User: The target is a toxin from Gammaproteobacteria: MVNKAYTYSKLAAQDLIDIYLYTAQTWGQKQADIYDTVLERAVILLADSSSLGRTCDDIKTGYRRFEHEHHIIFYRKREKDIFIIRILHKSMDIQQHILS

The starting binder is a nanobody: QVQLVESGGGPVEAGGSLRLSCAASGRTFSILAMAWFRQAPGKEREFLSVLSRSGGYTSIADSVKGRFTMSRDPAKITVYLQMNGLKPEDTAVYYCAAVYGVYSGGGVSVDEYDDWGQGTQVTVSS

Computed backbone of the complex, before any changes:
């Protein structure tokens, strides 16, 4: 079975790094590895079912958001993949961080 | 960036097996996927297999399906290519590659991979 693809923006790739390092420093490497797996599984789910996230056109036309655990995955649909815009903690000021 | 070092190649008789290793070092937590490619003399690099950062996504080329298996040791950030039933046409330099983007589908372009190992030679005698 062929899964649909996903692509991280440069900022989303950095978000993943930041989440991993913070989690490892705060709760240890084992927990960081577990949570990293959780986030990737969510991204793969979204690539397979790209309409699961809520539209958030108020932030930017075509953007969708999917809340998973402690983070919100912001993405948009493309013809052959989904494009992961950001992965931000639920407590962040979303407009300040996403509209850069 | 990461540094990738392949090992485990060498001569092997047809029908035999080899297990290749690729050890990653450096900023390994930034790797989104790792892949194996090979390049036979006079040919372009051929995609063999890819495994995503957590192992949740994997793909293997039809040409080696059922004979080659990619796996990973998360503790060491090492990926493996188990090669069984080797044939003379499997003779090539085998490369490990790493990328900061992942896609699925039929083909995988060499241009999508950001870092490459030096390669390890596999020579299958008849």
């Amino acid at each position: 079975m062929v899964n649909k693809a996903y692509t991280y923006s440069k900022l989303a790739a950095q978000d993943l790094i930041d989440i991993y390092l913070y989690t490892a420093q705060t709760w240890g490497q084992k927990q960081a590895d577990i949570y990293d797996t959780v986030l990737e599984r969510a991204v793969i789910l979204l690539a397979d079912s790209s309409s699961l996230g809520r539209t958030c056109d108020d932030i930017k036309t075509g953007y969708r958001r999917f809340e998973h655990e402690h983070h919100i995955i912001f993405y948009r649909k493309r013809e052959k993949d989904i494009f992961i815009i950001r992965i931000l903690h639920k407590s962040m000021d979303i407009q300040q961080h996403i509209l850069s | 960036q990461v540094q990738l070092v392949e090992s485990g190649g060498g001569p092997v008789e047809a029908g035999g097996s080899l297990r290749l290793s690729c050890a990653a070092s450096g900023r390994t937590f930034s790797i989104l996927a790792m892949a194996w490619f090979r390049q036979a003399p006079g040919k372009e690099r051929e995609f063999l297999s890819v495994l995503s950062r957590s192992g949740g996504y994997t793909s293997i080329a039809d040409s080696v399906k059922g004979r080659f298996t990619m796996s990973r040791d998360p503790a060491k950030i090492t990926v493996y290519l188990q090669m069984n039933g080797l044939k003379p046409e499997d003779t090539a330099v085998y490369y490990c590659a790493a990328v900061y983007g992942v896609y699925s589908g039929g083909g995988v372009s060499v241009d999508e991979y950001d870092d490459w190992g030096q390669g390890t030679q596999v020579t299958v005698s008849s």

How does it sit?

Advisor: Every structure and binding effect here is inferred by computation, not observed, and numbering is sequential along each chain. In the binder's CDR1 loop, Phe29 rests on target Ile17, Tyr20 and Leu21, and Ser30 on Ile17. In CDR2, Arg53 forms a salt bridge with target Asp36, while Ser52, Arg53 and Ser54 hydrogen-bond to target Glu40.

User: Tell me if Tyr57 to Arg with Ser104 to Asp compromises binding. Tyr57 touches target Asn3; Ser104, in CDR3, has no steady contact.

Advisor: No, predicted binding is intact, so the start remains the parent sequence. Arg57 meets target Tyr6 and Ile44 and pairs with Asp48, while Asp104 grazes target Thr7. The new contacts bring no evident benefit.

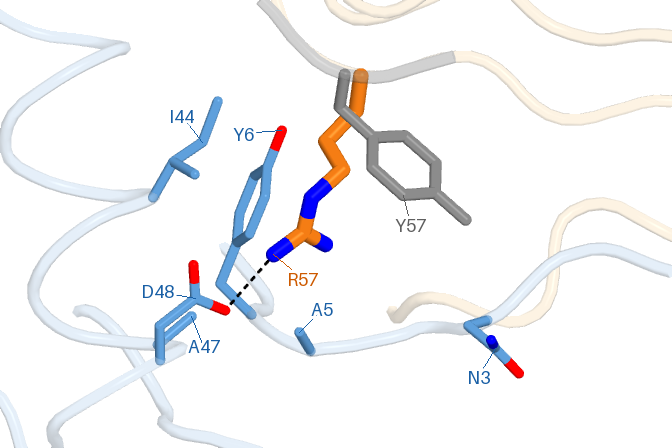
Tyr57 to Arg near target Tyr6, Ile44 and Asp48, with the old side chain gray, the new orange and the target blue. Throughout, dashed lines are the polar contacts of just the one model drawn; a bond that most other predictions lack is treated as absent in the text.

User: Is Leu32 to Met with Arg53 to Asn a downgrade? Leu32 grazes target Tyr8, Leu16 and Glu40; Arg53 bridges to Asp36.

Advisor: Yes, a large predicted downgrade, with no reliable pose. Neutral asparagine cannot form that salt bridge, a plausible cause, though Met32 may contribute.

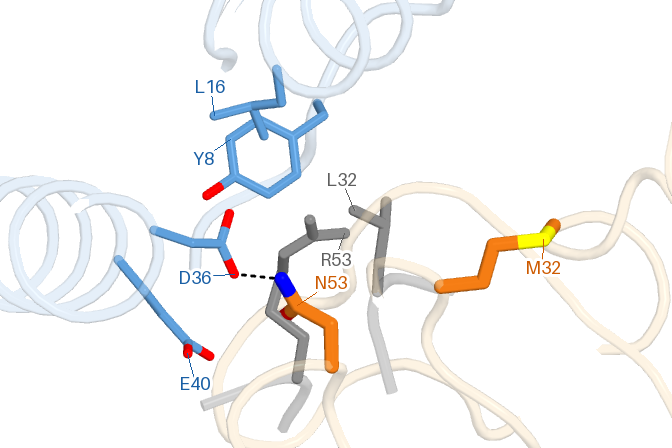
Arg53 to Asn and Leu32 to Met near target Tyr8, Leu16, Asp36 and Glu40.

User: Evaluate Ser54 to Thr with Gly56 to Leu. Ser54 contacts target Thr37 and Glu40; Gly56 skims Glu40 and Ile44.

Advisor: Predicted affinity increases, and this variant becomes the parent sequence. Thr54 keeps the hydrogen bonds and reaches target Asp36, although Arg53 loses its backbone bond to Glu40. Leu56 covers target Thr37, Glu40, Arg41 and Ile44, probably burying helix surface that glycine leaves open.

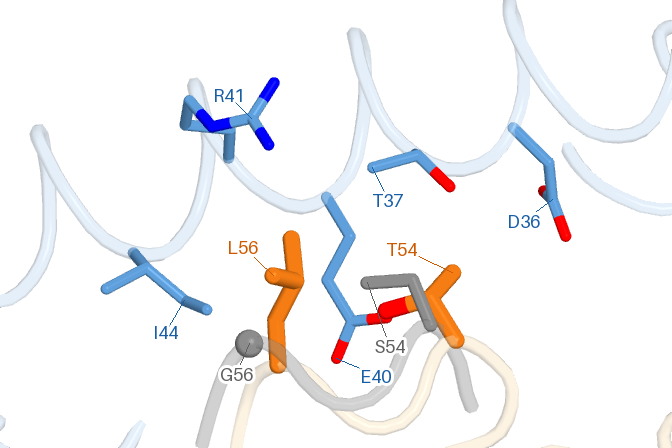
Ser54 to Thr and Gly56 to Leu beside target Thr37, Glu40, Arg41 and Ile44.

User: Does Ser30 to Gly with Arg53 to Lys strengthen or weaken the complex? They contact target Ile17 and Asp36, respectively.

Advisor: It weakens the modelled complex. Lys53 keeps the salt bridge, but Gly30 hardly reaches Ile17, Phe29 loses target Tyr20, and Thr54 loses Asp36. Preserving the charge seems insufficient when nearby packing loosens.

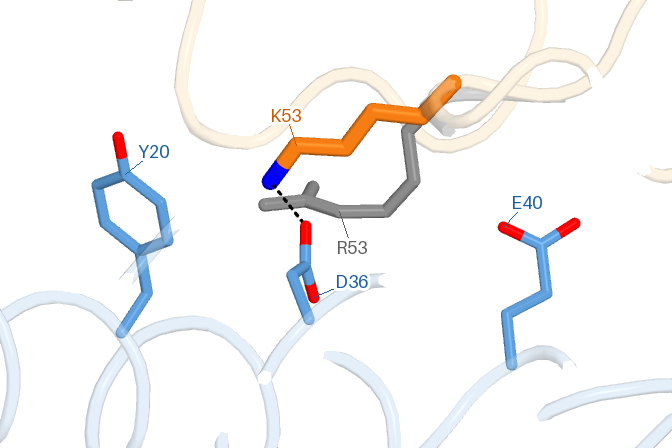
Arg53 to Lys near target Tyr20, Asp36 and Glu40.

User: How would Leu32 to Ser with Leu56 to Val change the interaction? Leu32 now touches target Ala13; Leu56 spans Thr37, Glu40, Arg41 and Ile44.

Advisor: It would be expected to weaken greatly. Ser32 has no lasting contact, Val56 misses Glu40, and binder Tyr103 loses its backbone bond to target Tyr8. Both smaller side chains probably leave gaps.

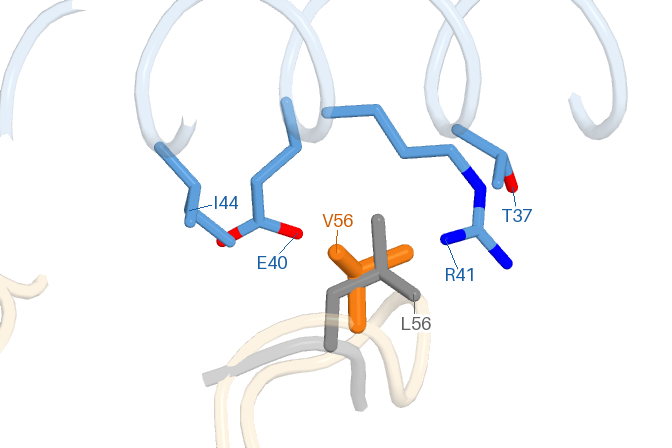
Leu56 to Val beside target Thr37, Glu40, Arg41 and Ile44.

User: Tell me if Leu56 to Tyr with Ser104 to Asn compromises binding. Leu56 holds that same patch; Ser104 now hydrogen-bonds to target Thr7.

Advisor: Yes, predicted binding is badly compromised, and no dependable pose emerges. The ring may be too bulky against the helix, but Asn104 could also be responsible.

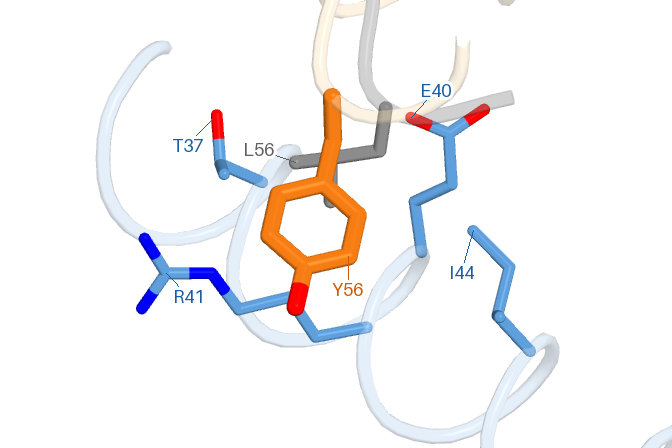
Leu56 to Tyr near target Thr37, Glu40, Arg41 and Ile44.

User: Is Phe29 to Tyr with Tyr57 to Thr a downgrade? Phe29 lies on target Ile17, Tyr20 and Leu21, and Tyr57 on Asn3.

Advisor: No, a predicted upgrade, and the new parent sequence. Tyr29 keeps Ile17 and Leu21, while Thr57 hydrogen-bonds to target Tyr6 and Glu40. A short hydroxyl side chain plausibly suits this spot between strand and helix, though neither edit is tested alone.

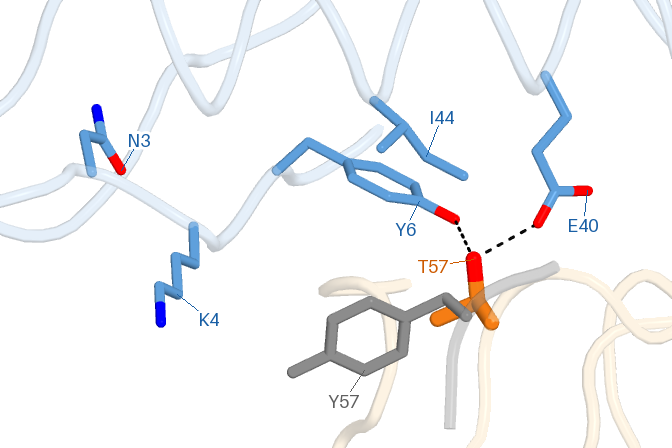
Tyr57 to Thr near target Asn3, Tyr6 and Glu40.

User: Evaluate Leu56 to Met with Tyr103 to Thr. Leu56 covers its helix patch; Tyr103 lies against target Tyr6 and Tyr8, bonding backbone to backbone with Tyr8.

Advisor: Computed affinity decreases, despite a new salt bridge from binder Lys76 to target Asp36. Met56 misses Glu40, Thr57 loses a hydrogen bond there, and Thr103 only brushes the strand. The aromatic ring may help hold the backbones together.

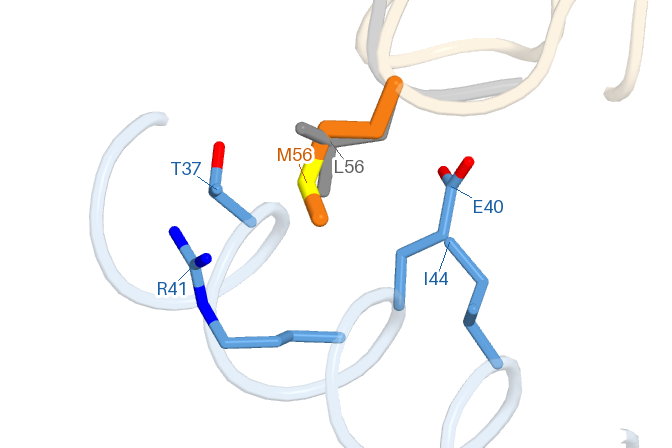
Leu56 to Met beside target Thr37, Glu40, Arg41 and Ile44.

User: Does Arg53 to Tyr with Ser104 to Tyr strengthen or weaken the complex? Arg53 pairs with target Asp36; Ser104 skims Ala5, Tyr6 and Thr7.

Advisor: It weakens it sharply in the prediction, leaving no trustworthy pose. Losing the charge pair or crowding the target strand could each explain this.

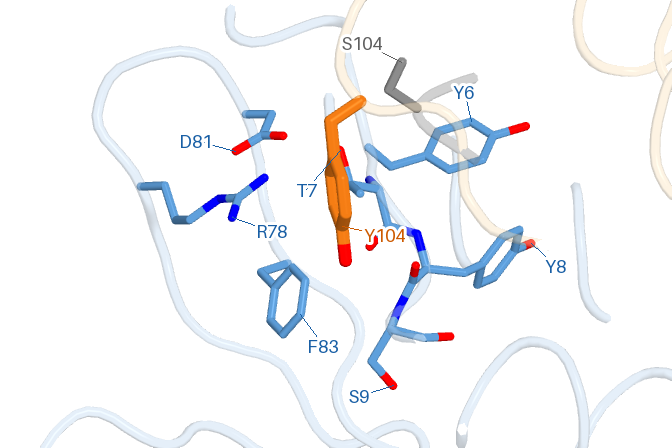
Ser104 to Tyr, laid onto the parent sequence's pose, near target Tyr6, Thr7 and Tyr8.

User: How would Ser30 to Pro with Tyr100 to Glu change the interaction? Both now graze target Ile17, and Tyr100 also Ala13.

Advisor: It would likely weaken it. Neither new residue holds a contact, and the modelled binder shifts: Arg53 gains target Tyr8 and Glu40, while Leu32 and Thr57 lose contacts. Proline may distort CDR1, or glutamate may suit the nonpolar surface poorly.

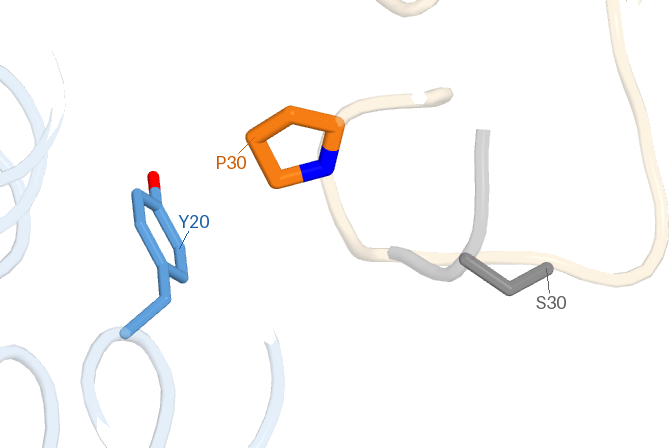
Ser30 to Pro near target Tyr20, with the old binder laid onto the new pose.

User: Tell me if Gly105 to Ser with Gly106 to Leu compromises binding. Gly105 pairs backbones with target Tyr6; Gly106 has no steady partner.

Advisor: It doesn't; predicted binding strengthens, and both edits enter the parent sequence. Ser105 keeps the pairing, packs against Tyr6 and adds a hydrogen bond to its backbone. Leu106 rests on target Ala5. Replacing two glycines may also stiffen the loop.

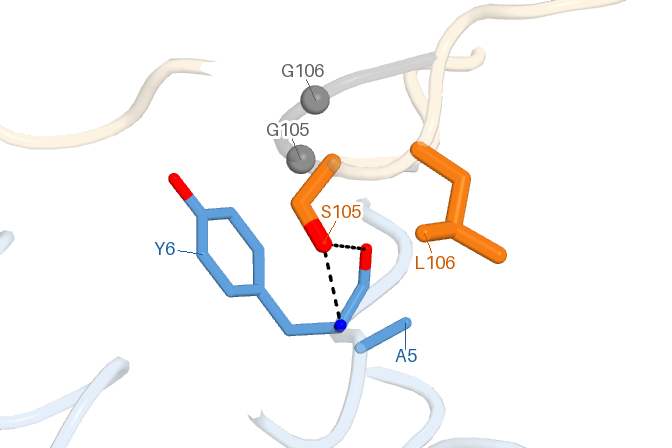
Gly105 to Ser and Gly106 to Leu beside target Ala5 and Tyr6.

User: Is Val102 to Gly with Val108 to Ser a downgrade? Val102 touches target Lys10; Val108 makes no regular contact.

Advisor: No, a computed upgrade, which becomes the parent sequence. Gly102 only skims target Tyr8 through Lys10 and Ala13, and Ser108 stays clear. Leu32 gains target Ile17, while Tyr103 loses Tyr6. These contacts don't readily explain the gain; perhaps less bulk lets the loops settle.

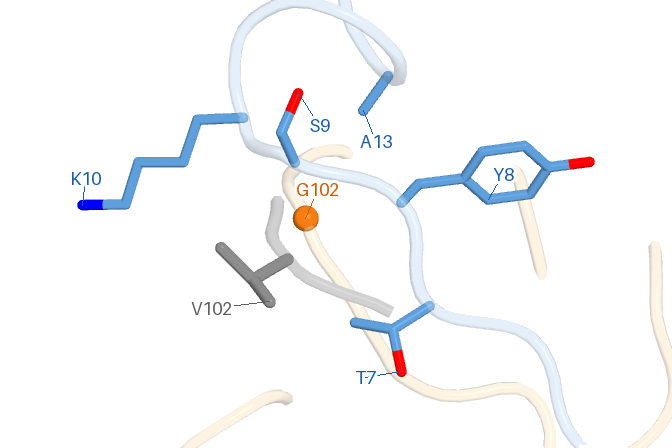
Val102 to Gly near target Tyr8, Ser9, Lys10 and Ala13.

User: Evaluate Thr58 to Lys with Ser104 to Thr. Thr58 has no stable contact; Ser104 brushes target Tyr6 and Thr7.

Advisor: Predicted affinity decreases. Lys58 finds no partner. Thr104 packs against and hydrogen-bonds to Thr7, but Leu32 loses target Ile17 and Leu106 loses Ala5. The local gain may cost hydrophobic packing elsewhere.

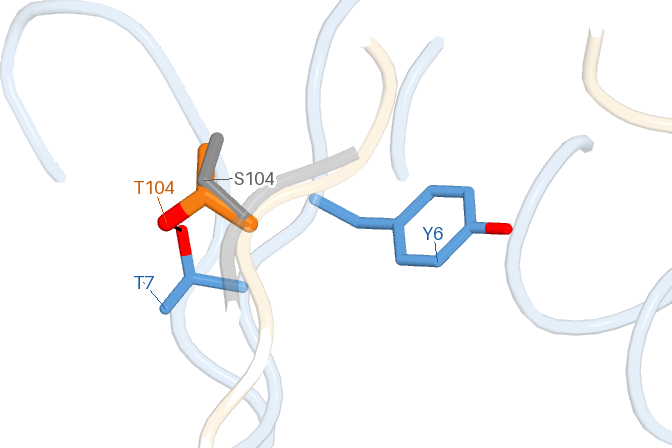
Ser104 to Thr beside target Tyr6 and Thr7.

User: Does Leu56 to Val with Tyr103 to Ser strengthen or weaken the complex? Leu56 spans the helix from target Thr37 to Ile44; Tyr103 holds Tyr8.

Advisor: It weakens the modelled complex greatly. Val56 retains only Arg41 and Ile44, Ser103 loses the backbone pairing, and CDR1 loses contacts with target Ile17 and Tyr20. Trimming both anchors probably loosens the whole interface.

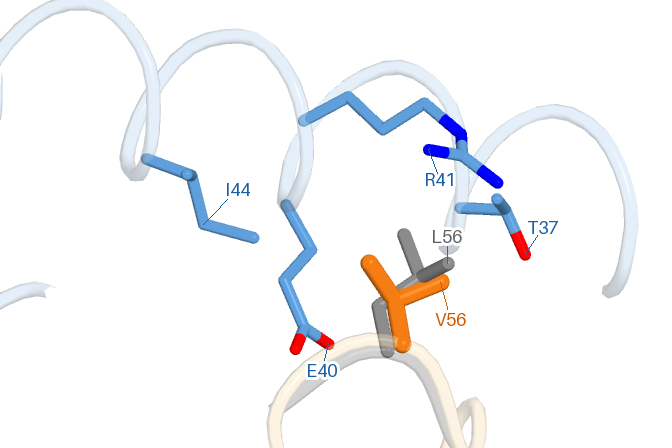
Leu56 to Val near target Thr37, Glu40, Arg41 and Ile44.

User: How would Leu32 to Ile with Arg53 to Tyr change the interaction? Leu32 contacts target Ala13 and Ile17; Arg53 contacts Tyr20 and Asp36.

Advisor: It would be expected to weaken severely, with no credible pose. Another loss of charge at position 53 suggests the salt bridge matters, though isoleucine's different branching could also hurt.

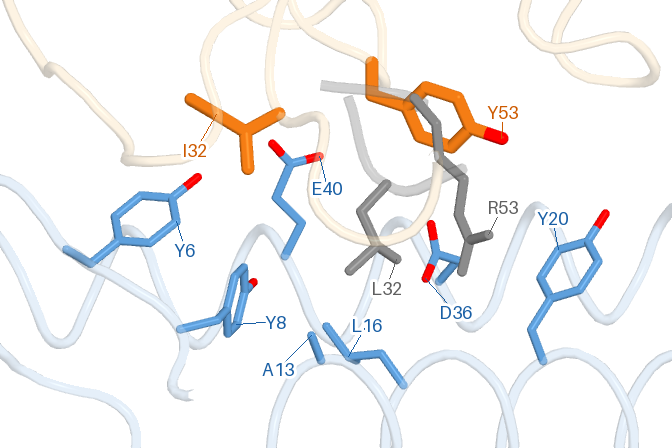
Arg53 to Tyr and Leu32 to Ile near target Ala13, Tyr20 and Asp36.

User: Tell me if Gly102 to Tyr with Ser105 to Tyr compromises binding. Gly102 lightly touches the target around Ser9; Ser105 hydrogen-bonds to the target Tyr6 backbone.

Advisor: Yes, heavily, according to the prediction. Tyr102 meets target Thr7 and Tyr105 meets Lys4 and Tyr6, but those hydrogen bonds vanish and Leu32 loses target Ile17. The rings probably obstruct close strand pairing.

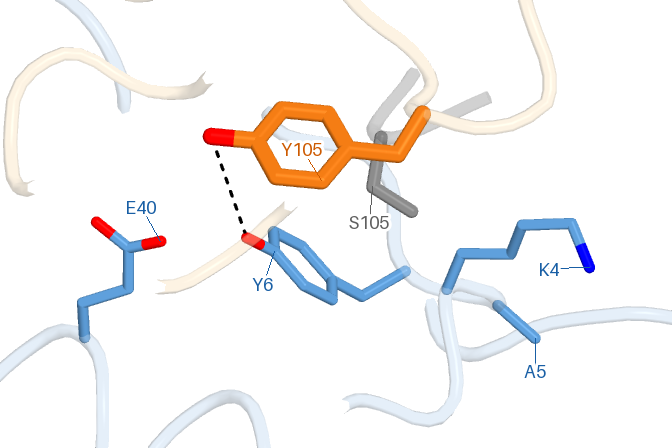
Ser105 to Tyr near target Lys4, Ala5 and Tyr6.

User: Is Arg53 to Val with Ser104 to Phe a downgrade? Arg53 rests on target Tyr20 and bridges to Asp36; Ser104 grazes Tyr6 and Thr7.

Advisor: Yes, a steep predicted downgrade, without a well-defined pose. Valine lacks arginine's reach and charge, and phenylalanine may crowd the strand; their effects cannot be separated.

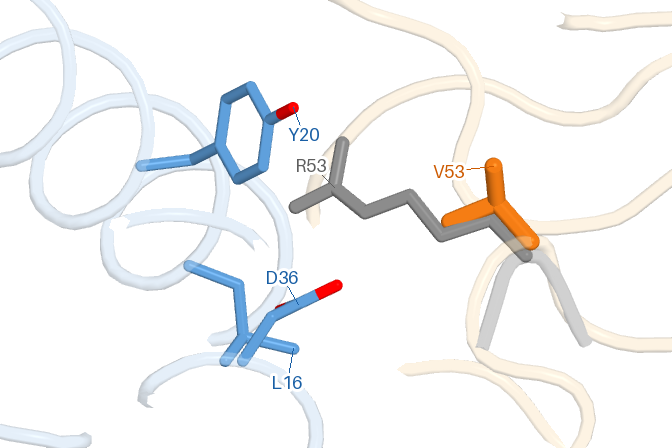
Arg53 to Val, laid onto the parent sequence's pose, near target Leu16, Tyr20 and Asp36.

User: Which design comes out best, and what does this target want?

Advisor: The best has a confidently modelled interface and is predicted to bind far better than the start: QVQLVESGGGPVEAGGSLRLSCAASGRTYSILAMAWFRQAPGKEREFLSVLSRTGLTTSIADSVKGRFTMSRDPAKITVYLQMNGLKPEDTAVYYCAAVYGGYSSLGSSVDEYDDWGQGTQVTVSS

It carries Tyr29, Thr54, Leu56, Thr57, Gly102, Ser105, Leu106 and Ser108.

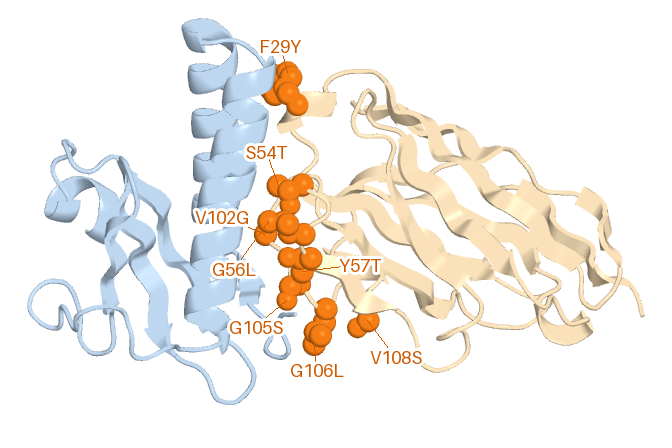
The final complex, target pale blue and binder pale orange, with side chains that differ from the start as orange spheres.

Since the edits come in pairs, individual preferences are inferences. The predictions favor an aromatic ring at binder position 29, with Ser30 and Leu32, over the target's Ala13, Ile17, Tyr20 and Leu21. On the other helix, they favor Arg53 opposite target Asp36, small hydroxyl side chains at 52, 54 and 57 around target Glu40, and Leu56 reaching from target Thr37 to Ile44. In CDR3, they favor Tyr103 and Ser105 pairing with the target backbone at Tyr8 and Tyr6, and Leu106 on target Ala5. They disfavor replacing Leu32, Arg53 or Leu56, shrinking Tyr103, and placing bulky rings at 102, 104 or 105.